The target is the ESX-1 secretion-associated protein from Streptacidiphilus.

Target sequence: MTDQQFEIDVPAVLNLAQDYHAEAQGLTTDAMAFGSDAARIGQAFGVLGICDGAAEQYAGLLTSALKALGIAAETLDAEAEQLGRTTQIYMENEEQTRQRFGRVHQSF

Starting binder sequence: DRRRREIRRILREALEFLRRIFERFRERAESLRDRVRRVRRIGPEIVERIERDIRRFLDDAERFFREFARLLERLIREV

In silico complex, binder last:
């Protein structure tokens, strides 16, 4: 069980970190597209004269959705950063281990 | 009358776009979850943290998109 943490698949973890960054970019792009379409729809409320509070409820939901997407994107970037640090720590520990035992094997 | 049909059309387009954005978000989250499960020897604490975060994001996004969809569906009926 703990042995699994000492044998991290570094290339797979780094690839996963890049996947997280890519998905954060995708969420940001989706949020911008959604915000742009939602703003156009909000203008239609004004042009069409709907005044029963629907425009305000729509604006409130739009603001909450954009904030949630932004937080999701930021969290995915933070997860990618933590994956990178995990890999860095593992590689530093592995290098330290090699330096300790490297002299024993140099005669080969 | 014509205004009502145009409003309904705009609202239906918004609803369809909202559904597509949520589906893309869900697919991204599930793809990441599946990739984490396939990485051997990443550490059980890391896997648990990532899966918990993905579940929270998916639950939050689903809740917001459901509320948004309910609003749009109601407006389509009332206009």
């Amino acid at each position: 069980m703990t042995d699994q943490q000492f044998e991290i698949d570094v290339p797979a973890v780094l690839n996963l970190a890049q996947d997280y960054h890519a998905e954060a970019q995708g969420l940001t792009t989706d949020a911008m597209a959604f915000g742009s379409d939602a703003a156009r729809i909000g203008q239609a409320f004004g042009v069409l004269g709907i005044c029963d509070g629907a425009a305000e409820q729509y604006a409130g939901l739009l603001t909450s959705a954009l904030k949630a997407l932004g937080i999701a994107a930021e969290t995915l970037d933070a997860e990618a950063e933590q994956l990178g640090r995990t890999t860095q720590i593992y590689m530093e520990n592995e290098e330290q281990t090699r330096q300790r035992f490297g002299r024993v094997h140099q005669s080969f | 009358d014509r205004r009502r049909r145009e409003i309904r059309r705009i609202l239906r387009e918004a609803l369809e776009f909202l559904r597509r954005i949520f589906e893309r978000f869900r697919e991204r989250a599930e793809s990441l979850r599946d990739r984490v499960r396939r990485v051997r020897r990443i550490g059980p604490e890391i896997v648990e943290r990532i899966e918990r975060d993905i579940r929270r994001f998916l639950d939050d996004a689903e809740r917001f998109f459901r509320e948004f969809a309910r609003l749009l569906e109601r407006l389509i009926r009332e206009v």

Every structure and outcome described here is a computational prediction, and none comes from a laboratory measurement.

The first step is Phe17Leu, in the binder's first helix, where the phenylalanine rests against the target's Phe34 and Asp37. The swap is expected to help a great deal, and it gives us a new working design. Leucine keeps both neighbours and also reaches the target's Ile41. A smaller, more pliable hydrophobic side chain probably settles into this spot more easily than a rigid ring.

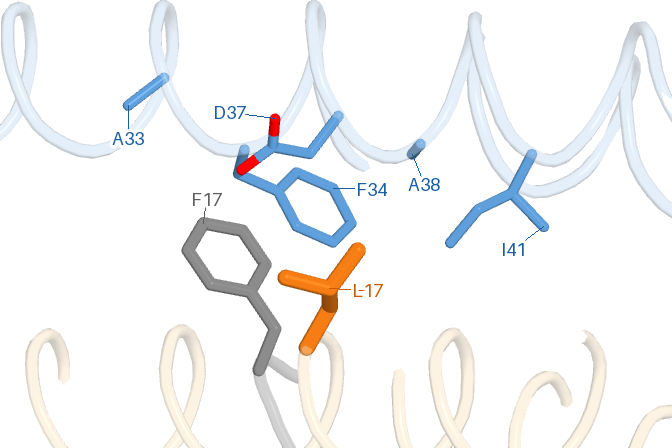
Phe17Leu beside the target's Phe34, Asp37 and Ile41, with the old side chain in gray, the new one in orange and target residues in blue. Only one of the repeated predictions is pictured each time, with dashes for its possible hydrogen bonds; the text follows the consensus of the predictions, so the two can differ.

Next comes Arg28Gln + Ile46Met. Arg28, in the first helix, lies across the target's Glu23, Gly26 and Leu27 and forms salt bridges with Glu23 and Asp30. Ile46, in the second helix, only grazes the target's Leu83 and Thr86. This variant is expected to be a much weaker binder, so the working design stays. The prediction cannot place the binder reliably, leaving no new contacts to read. Losing the positive charge between two acidic residues is a plausible cause, though the methionine may contribute.

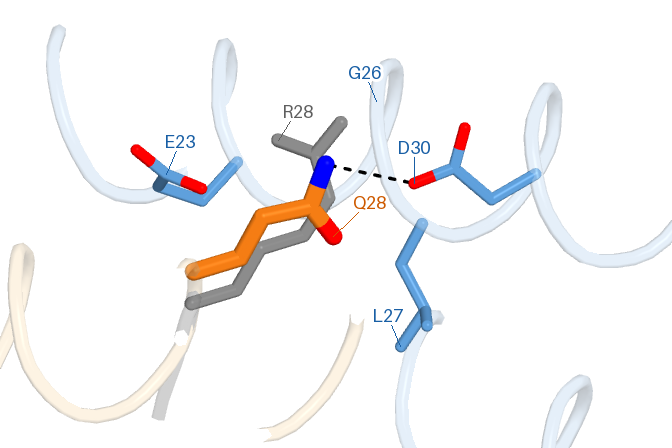
Arg28Gln with the target's Glu23, Gly26, Leu27 and Asp30.

Arg28Tyr + Leu72Ile pairs a different replacement for that arginine with a swap in the second helix, where Leu72 touches the target's Tyr58. Together they are expected to hurt badly, and neither is kept. Again the binder's position is uncertain. Tyrosine cannot supply arginine's charge, and isoleucine branches close to the backbone, which suits a helix less well than leucine. Either could be responsible.

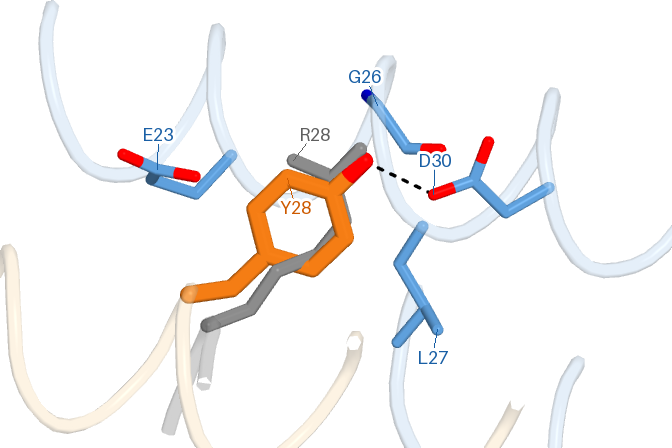
Arg28Tyr with the target's Glu23, Gly26, Leu27 and Asp30.

Arg3Met + Arg24Trp replaces two arginines in the first helix. Arg3 touches the target's Leu48, and Arg24 forms a salt bridge with the target's Asp30. The expected result is a weaker binder, and the pair is dropped. Met3 finds no lasting partner, while Trp24 makes a hydrogen bond to Asp30. One helical turn away, the binder's Arg28 stops lying against the target's Glu23, Gly26 and Leu27. The bulky tryptophan may be displacing it, but the effects of the two swaps cannot be separated.

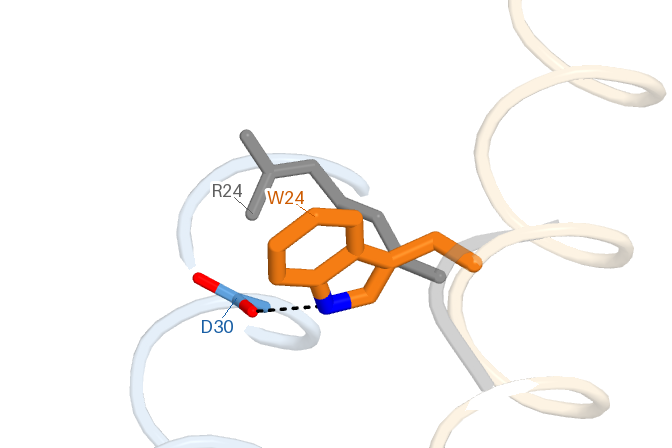
Arg24Trp with the target's Asp30.

Glu13Gln removes a charge from the first helix, where the glutamate pairs with the target's Arg40 and leans on Ile41. It is expected to make little difference, and the working design keeps Glu13. Glutamine loses the salt bridge and only brushes Ile41. That ion pair is apparently dispensable, perhaps because exposed charges are nearly as well off in water.

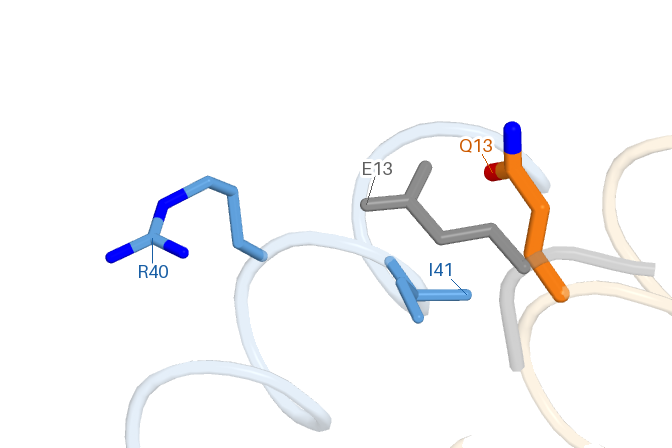
Glu13Gln with the target's Arg40 and Ile41.

One turn earlier in the same helix, Ile10Leu changes a residue that touches the target's Ala44. This is expected to help, and Leu10 joins the working design. The side chain now meets the target's Ile41 instead. Leucine and isoleucine are the same size, so the likely explanation is shape: branching farther from the backbone may fit this hydrophobic surface better, and it also favors a helix.

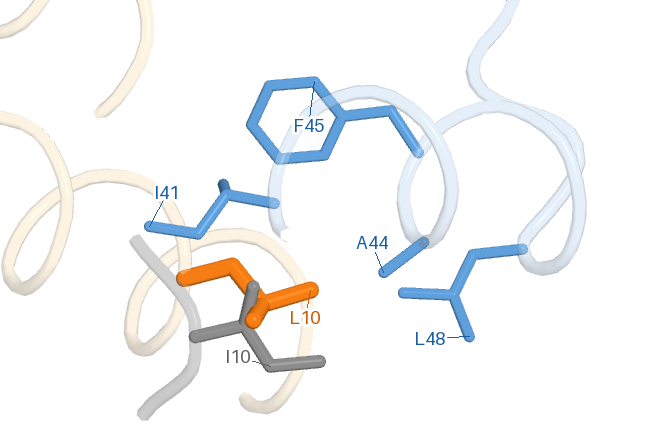
Ile10Leu among the target's Ile41, Ala44, Phe45 and Leu48.

Glu13Asp + Arg28Gln returns to two familiar positions. Glu13 contacts the target's Arg40 and Ile41, while Arg28 bridges the target's Glu23 and Asp30, covers Leu27 and donates a hydrogen bond to the backbone of Gly26. A much weaker binder is expected, and both swaps are discarded. Asp13 loses its salt bridge, and Gln28 retains only a contact with Glu23. Because losing the bridge at position 13 was tolerated earlier, suspicion falls mainly on Gln28, although aspartate is also a poor helix former.

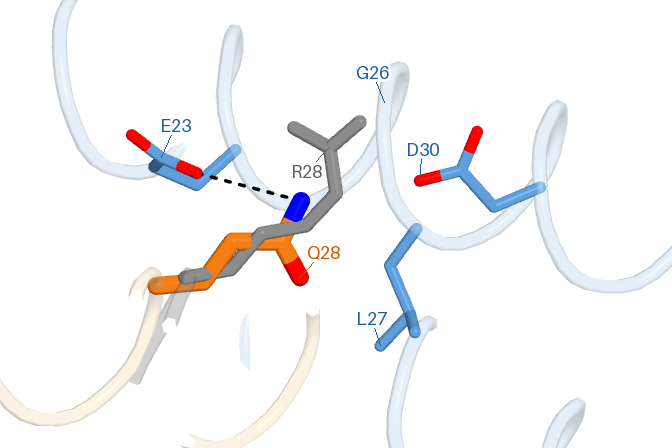
Arg28Gln with the target's Glu23, Gly26, Leu27 and Asp30.

Arg24Lys keeps the positive charge on the first-helix residue that pairs with the target's Asp30. The swap is expected neither to help nor to hurt appreciably, so Arg24 remains. Lysine still touches Asp30, though without a salt bridge. This particular bridge seems to matter little, at least with another slender, positive side chain in its place.

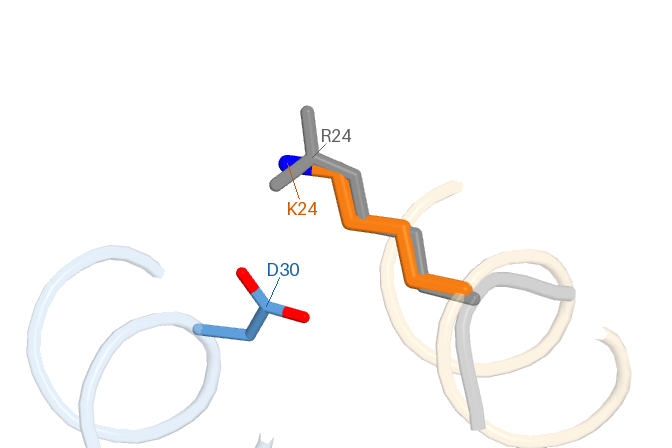
Arg24Lys with the target's Asp30.

In the loop between the binder's helices, Ile42Leu alters a residue that sits against the target's Val13. Binding is expected to stay about the same, and the swap is not carried forward. Leucine touches Val13 just as isoleucine does. This site appears to accept either shape of hydrophobic side chain.

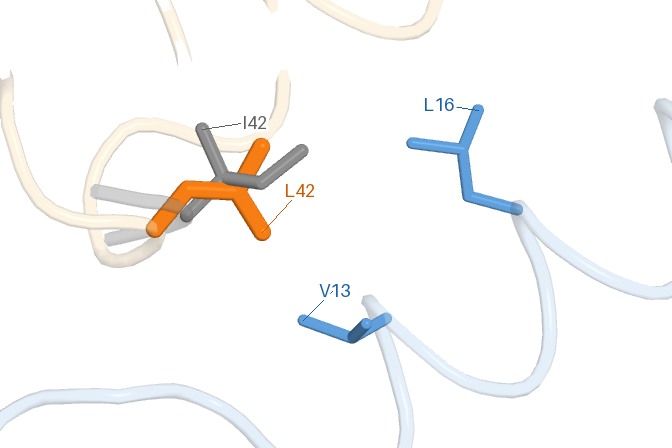
Ile42Leu with the target's Val13 and Leu16.

Leu18Tyr puts an aromatic ring in the first helix, where the leucine contacts the target's Phe34. No real change in binding is expected, and Leu18 stays. Tyrosine keeps Phe34 and extends to the target's Ala65, but the binder's Phe68 loses touch with the target's Tyr58, and other contacts shift too. There seems to be room for the ring, with the gains and losses perhaps cancelling.

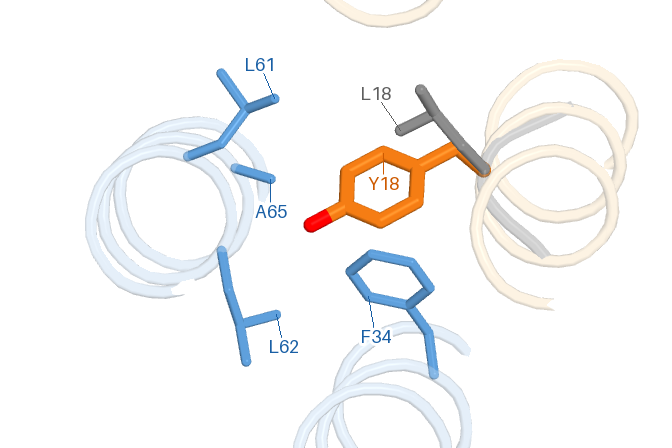
Leu18Tyr among the target's Phe34, Leu61, Leu62 and Ala65.

Leu11Thr + Ala61Phe shrinks one side chain and enlarges another. Leu11, in the first helix, touches the target's Phe45, while Ala61, in the second, has no consistent contact with the target. The combination is expected to be a stronger binder and becomes the working design. Thr11 hardly reaches Phe45, but the binder's Leu75 now meets the target's Phe45 and Ile50, and Phe61 lands on the target's Leu69. The ring plausibly covers hydrophobic surface that alanine was too short to reach, and the smaller threonine may make way for Leu75. Neither swap is tested alone, so the credit belongs to the pair.

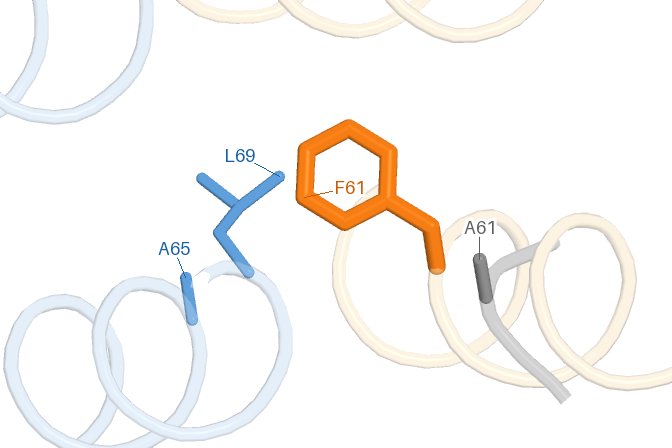
Ala61Phe with the target's Ala65 and Leu69.

Late in the first helix, Arg35Lys changes a residue that lies against the target's Asp19 and forms a salt bridge with it. The expected effect is negligible, so the working design keeps its arginine. Lysine stays in contact with Asp19 but loses the bridge. As at position 24, a positive charge near the acid may be enough without precise pairing.

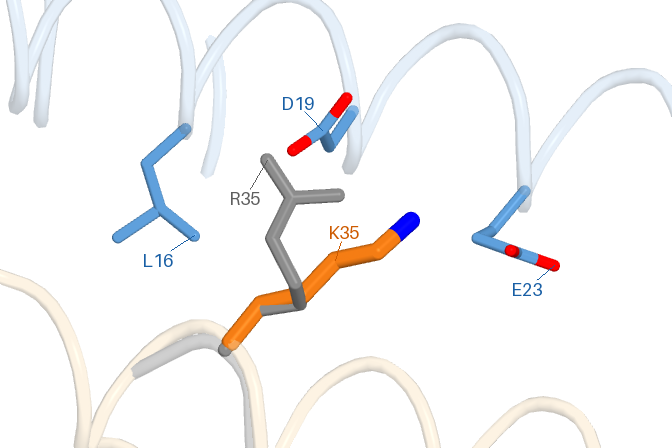
Arg35Lys with the target's Leu16, Asp19 and Glu23.

Leu17Asn revisits the first-helix position that rests against the target's Phe34 and Asp37. This swap is expected to hurt severely, and Leu17 is retained. Asparagine makes no sustained contact with the target, and the binder's Leu10 also loses the target's Phe45. Asparagine is close to leucine in size, but it is polar and less comfortable in a helix. Taken with the first step, this suggests that the site needs a hydrophobic side chain, with leucine fitting better than phenylalanine.

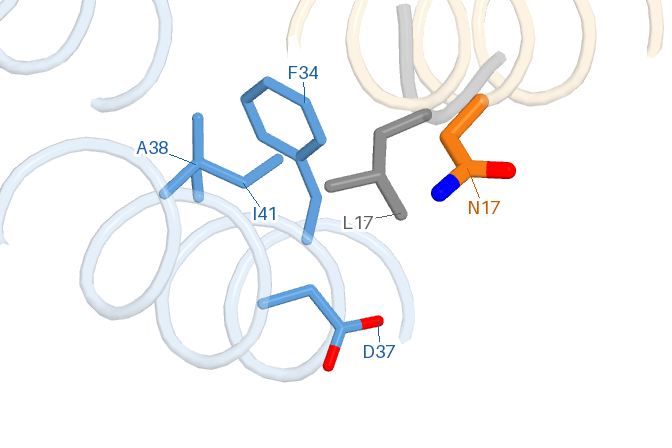
Leu17Asn among the target's Phe34, Asp37, Ala38 and Ile41.

Glu13Met + Arg49Tyr takes a charge off each helix. Glu13 pairs with the target's Arg40 and touches Ile41, and Arg49 pairs with the target's Glu79. The variant is expected to be a weaker binder and is set aside. Both salt bridges disappear, and the new side chains merely skim Ile41 and Glu79. Since Glu13Gln was tolerated, the loss of Arg49 is the more tempting explanation, but methionine need not behave like glutamine.

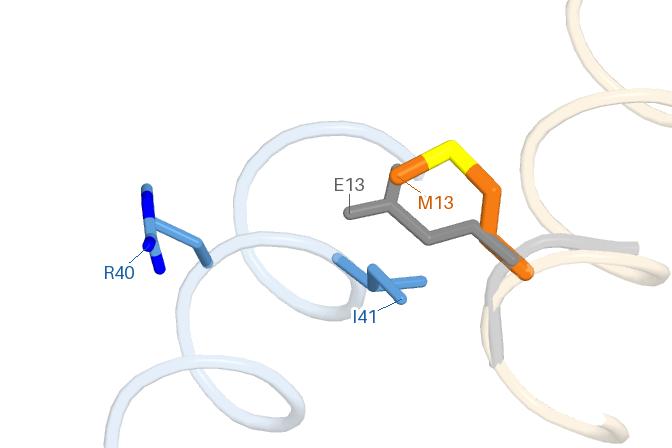
Glu13Met with the target's Arg40 and Ile41.

Leu72Arg introduces a charge in the second helix, where the leucine meets the target's Tyr58. It is expected to weaken binding sharply, and the working design is unchanged. Arginine makes no stable contact with the target, and the binder's Glu13 and Ala14 both come away from the target's Ile41. A charged group is probably too costly to bury in this hydrophobic patch, and avoiding burial may unsettle the first helix as well.

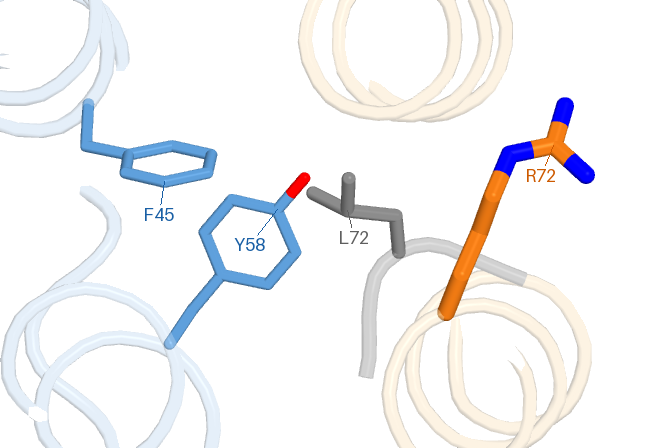
Leu72Arg with the target's Phe45 and Tyr58.

Ile50Met + Phe57Leu changes two hydrophobic residues in the second helix. Ile50 touches the target's Tyr20, and Phe57 touches the target's Ala72 and Thr75. The pair is expected to help, and both swaps enter the working design. Met50 keeps Tyr20 and adds the target's Leu16 and Leu83, while Leu57 preserves the contacts of the ring it replaces. Methionine's flexible reach may fill the space better, and leucine may be an easier fit, but their separate contributions are unknown.

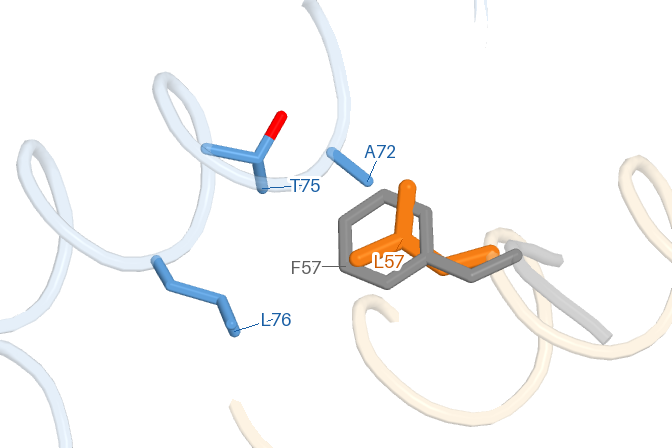
Phe57Leu with the target's Ala72, Thr75 and Leu76.

That working design is the best overall. It carries Ile10Leu + Leu11Thr + Phe17Leu + Ile50Met + Phe57Leu + Ala61Phe, has a confidently predicted interface, and is expected to be a much stronger binder than the starting design.

Final binder sequence: DRRRREIRRLTREALELLRRIFERFRERAESLRDRVRRVRRIGPEIVERMERDIRRLLDDFERFFREFARLLERLIREV

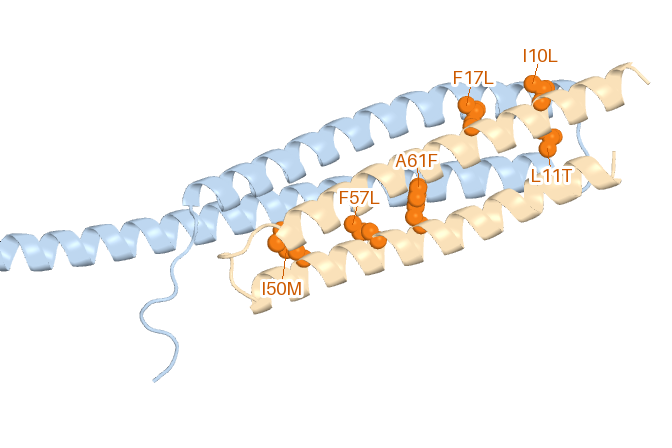
The whole final complex, with the target in pale blue, the binder in pale orange and the side chains that differ from the start as orange spheres.

For this target, the predictions favor two helices lined with well-fitted hydrophobic side chains. The clearest preferences are leucine at binder position 17, against the target's Phe34 and Asp37, at position 10, against Ile41 and Phe45, and at position 72, against Tyr58. The binder's Phe61 by the target's Leu69 is favored together with Thr11. Likewise, the binder's Met50, among the target's Leu16, Tyr20 and Leu83, is favored together with Leu57.

Among the binder's charges, the predictions most favor keeping Arg28 between the target's Glu23 and Asp30. Every variant lacking it is expected to bind far more weakly, though each also carries a second swap. The binder's Arg49, opposite the target's Glu79, is worth keeping on thinner evidence. There is more freedom elsewhere on the binder, which tolerates glutamine at 13, tyrosine at 18, lysine at 24 or 35, and leucine at 42. The changes to avoid are a polar side chain at 17, a charged one at 72, the loss of arginine at 28 and, more tentatively, a bulky ring at 24.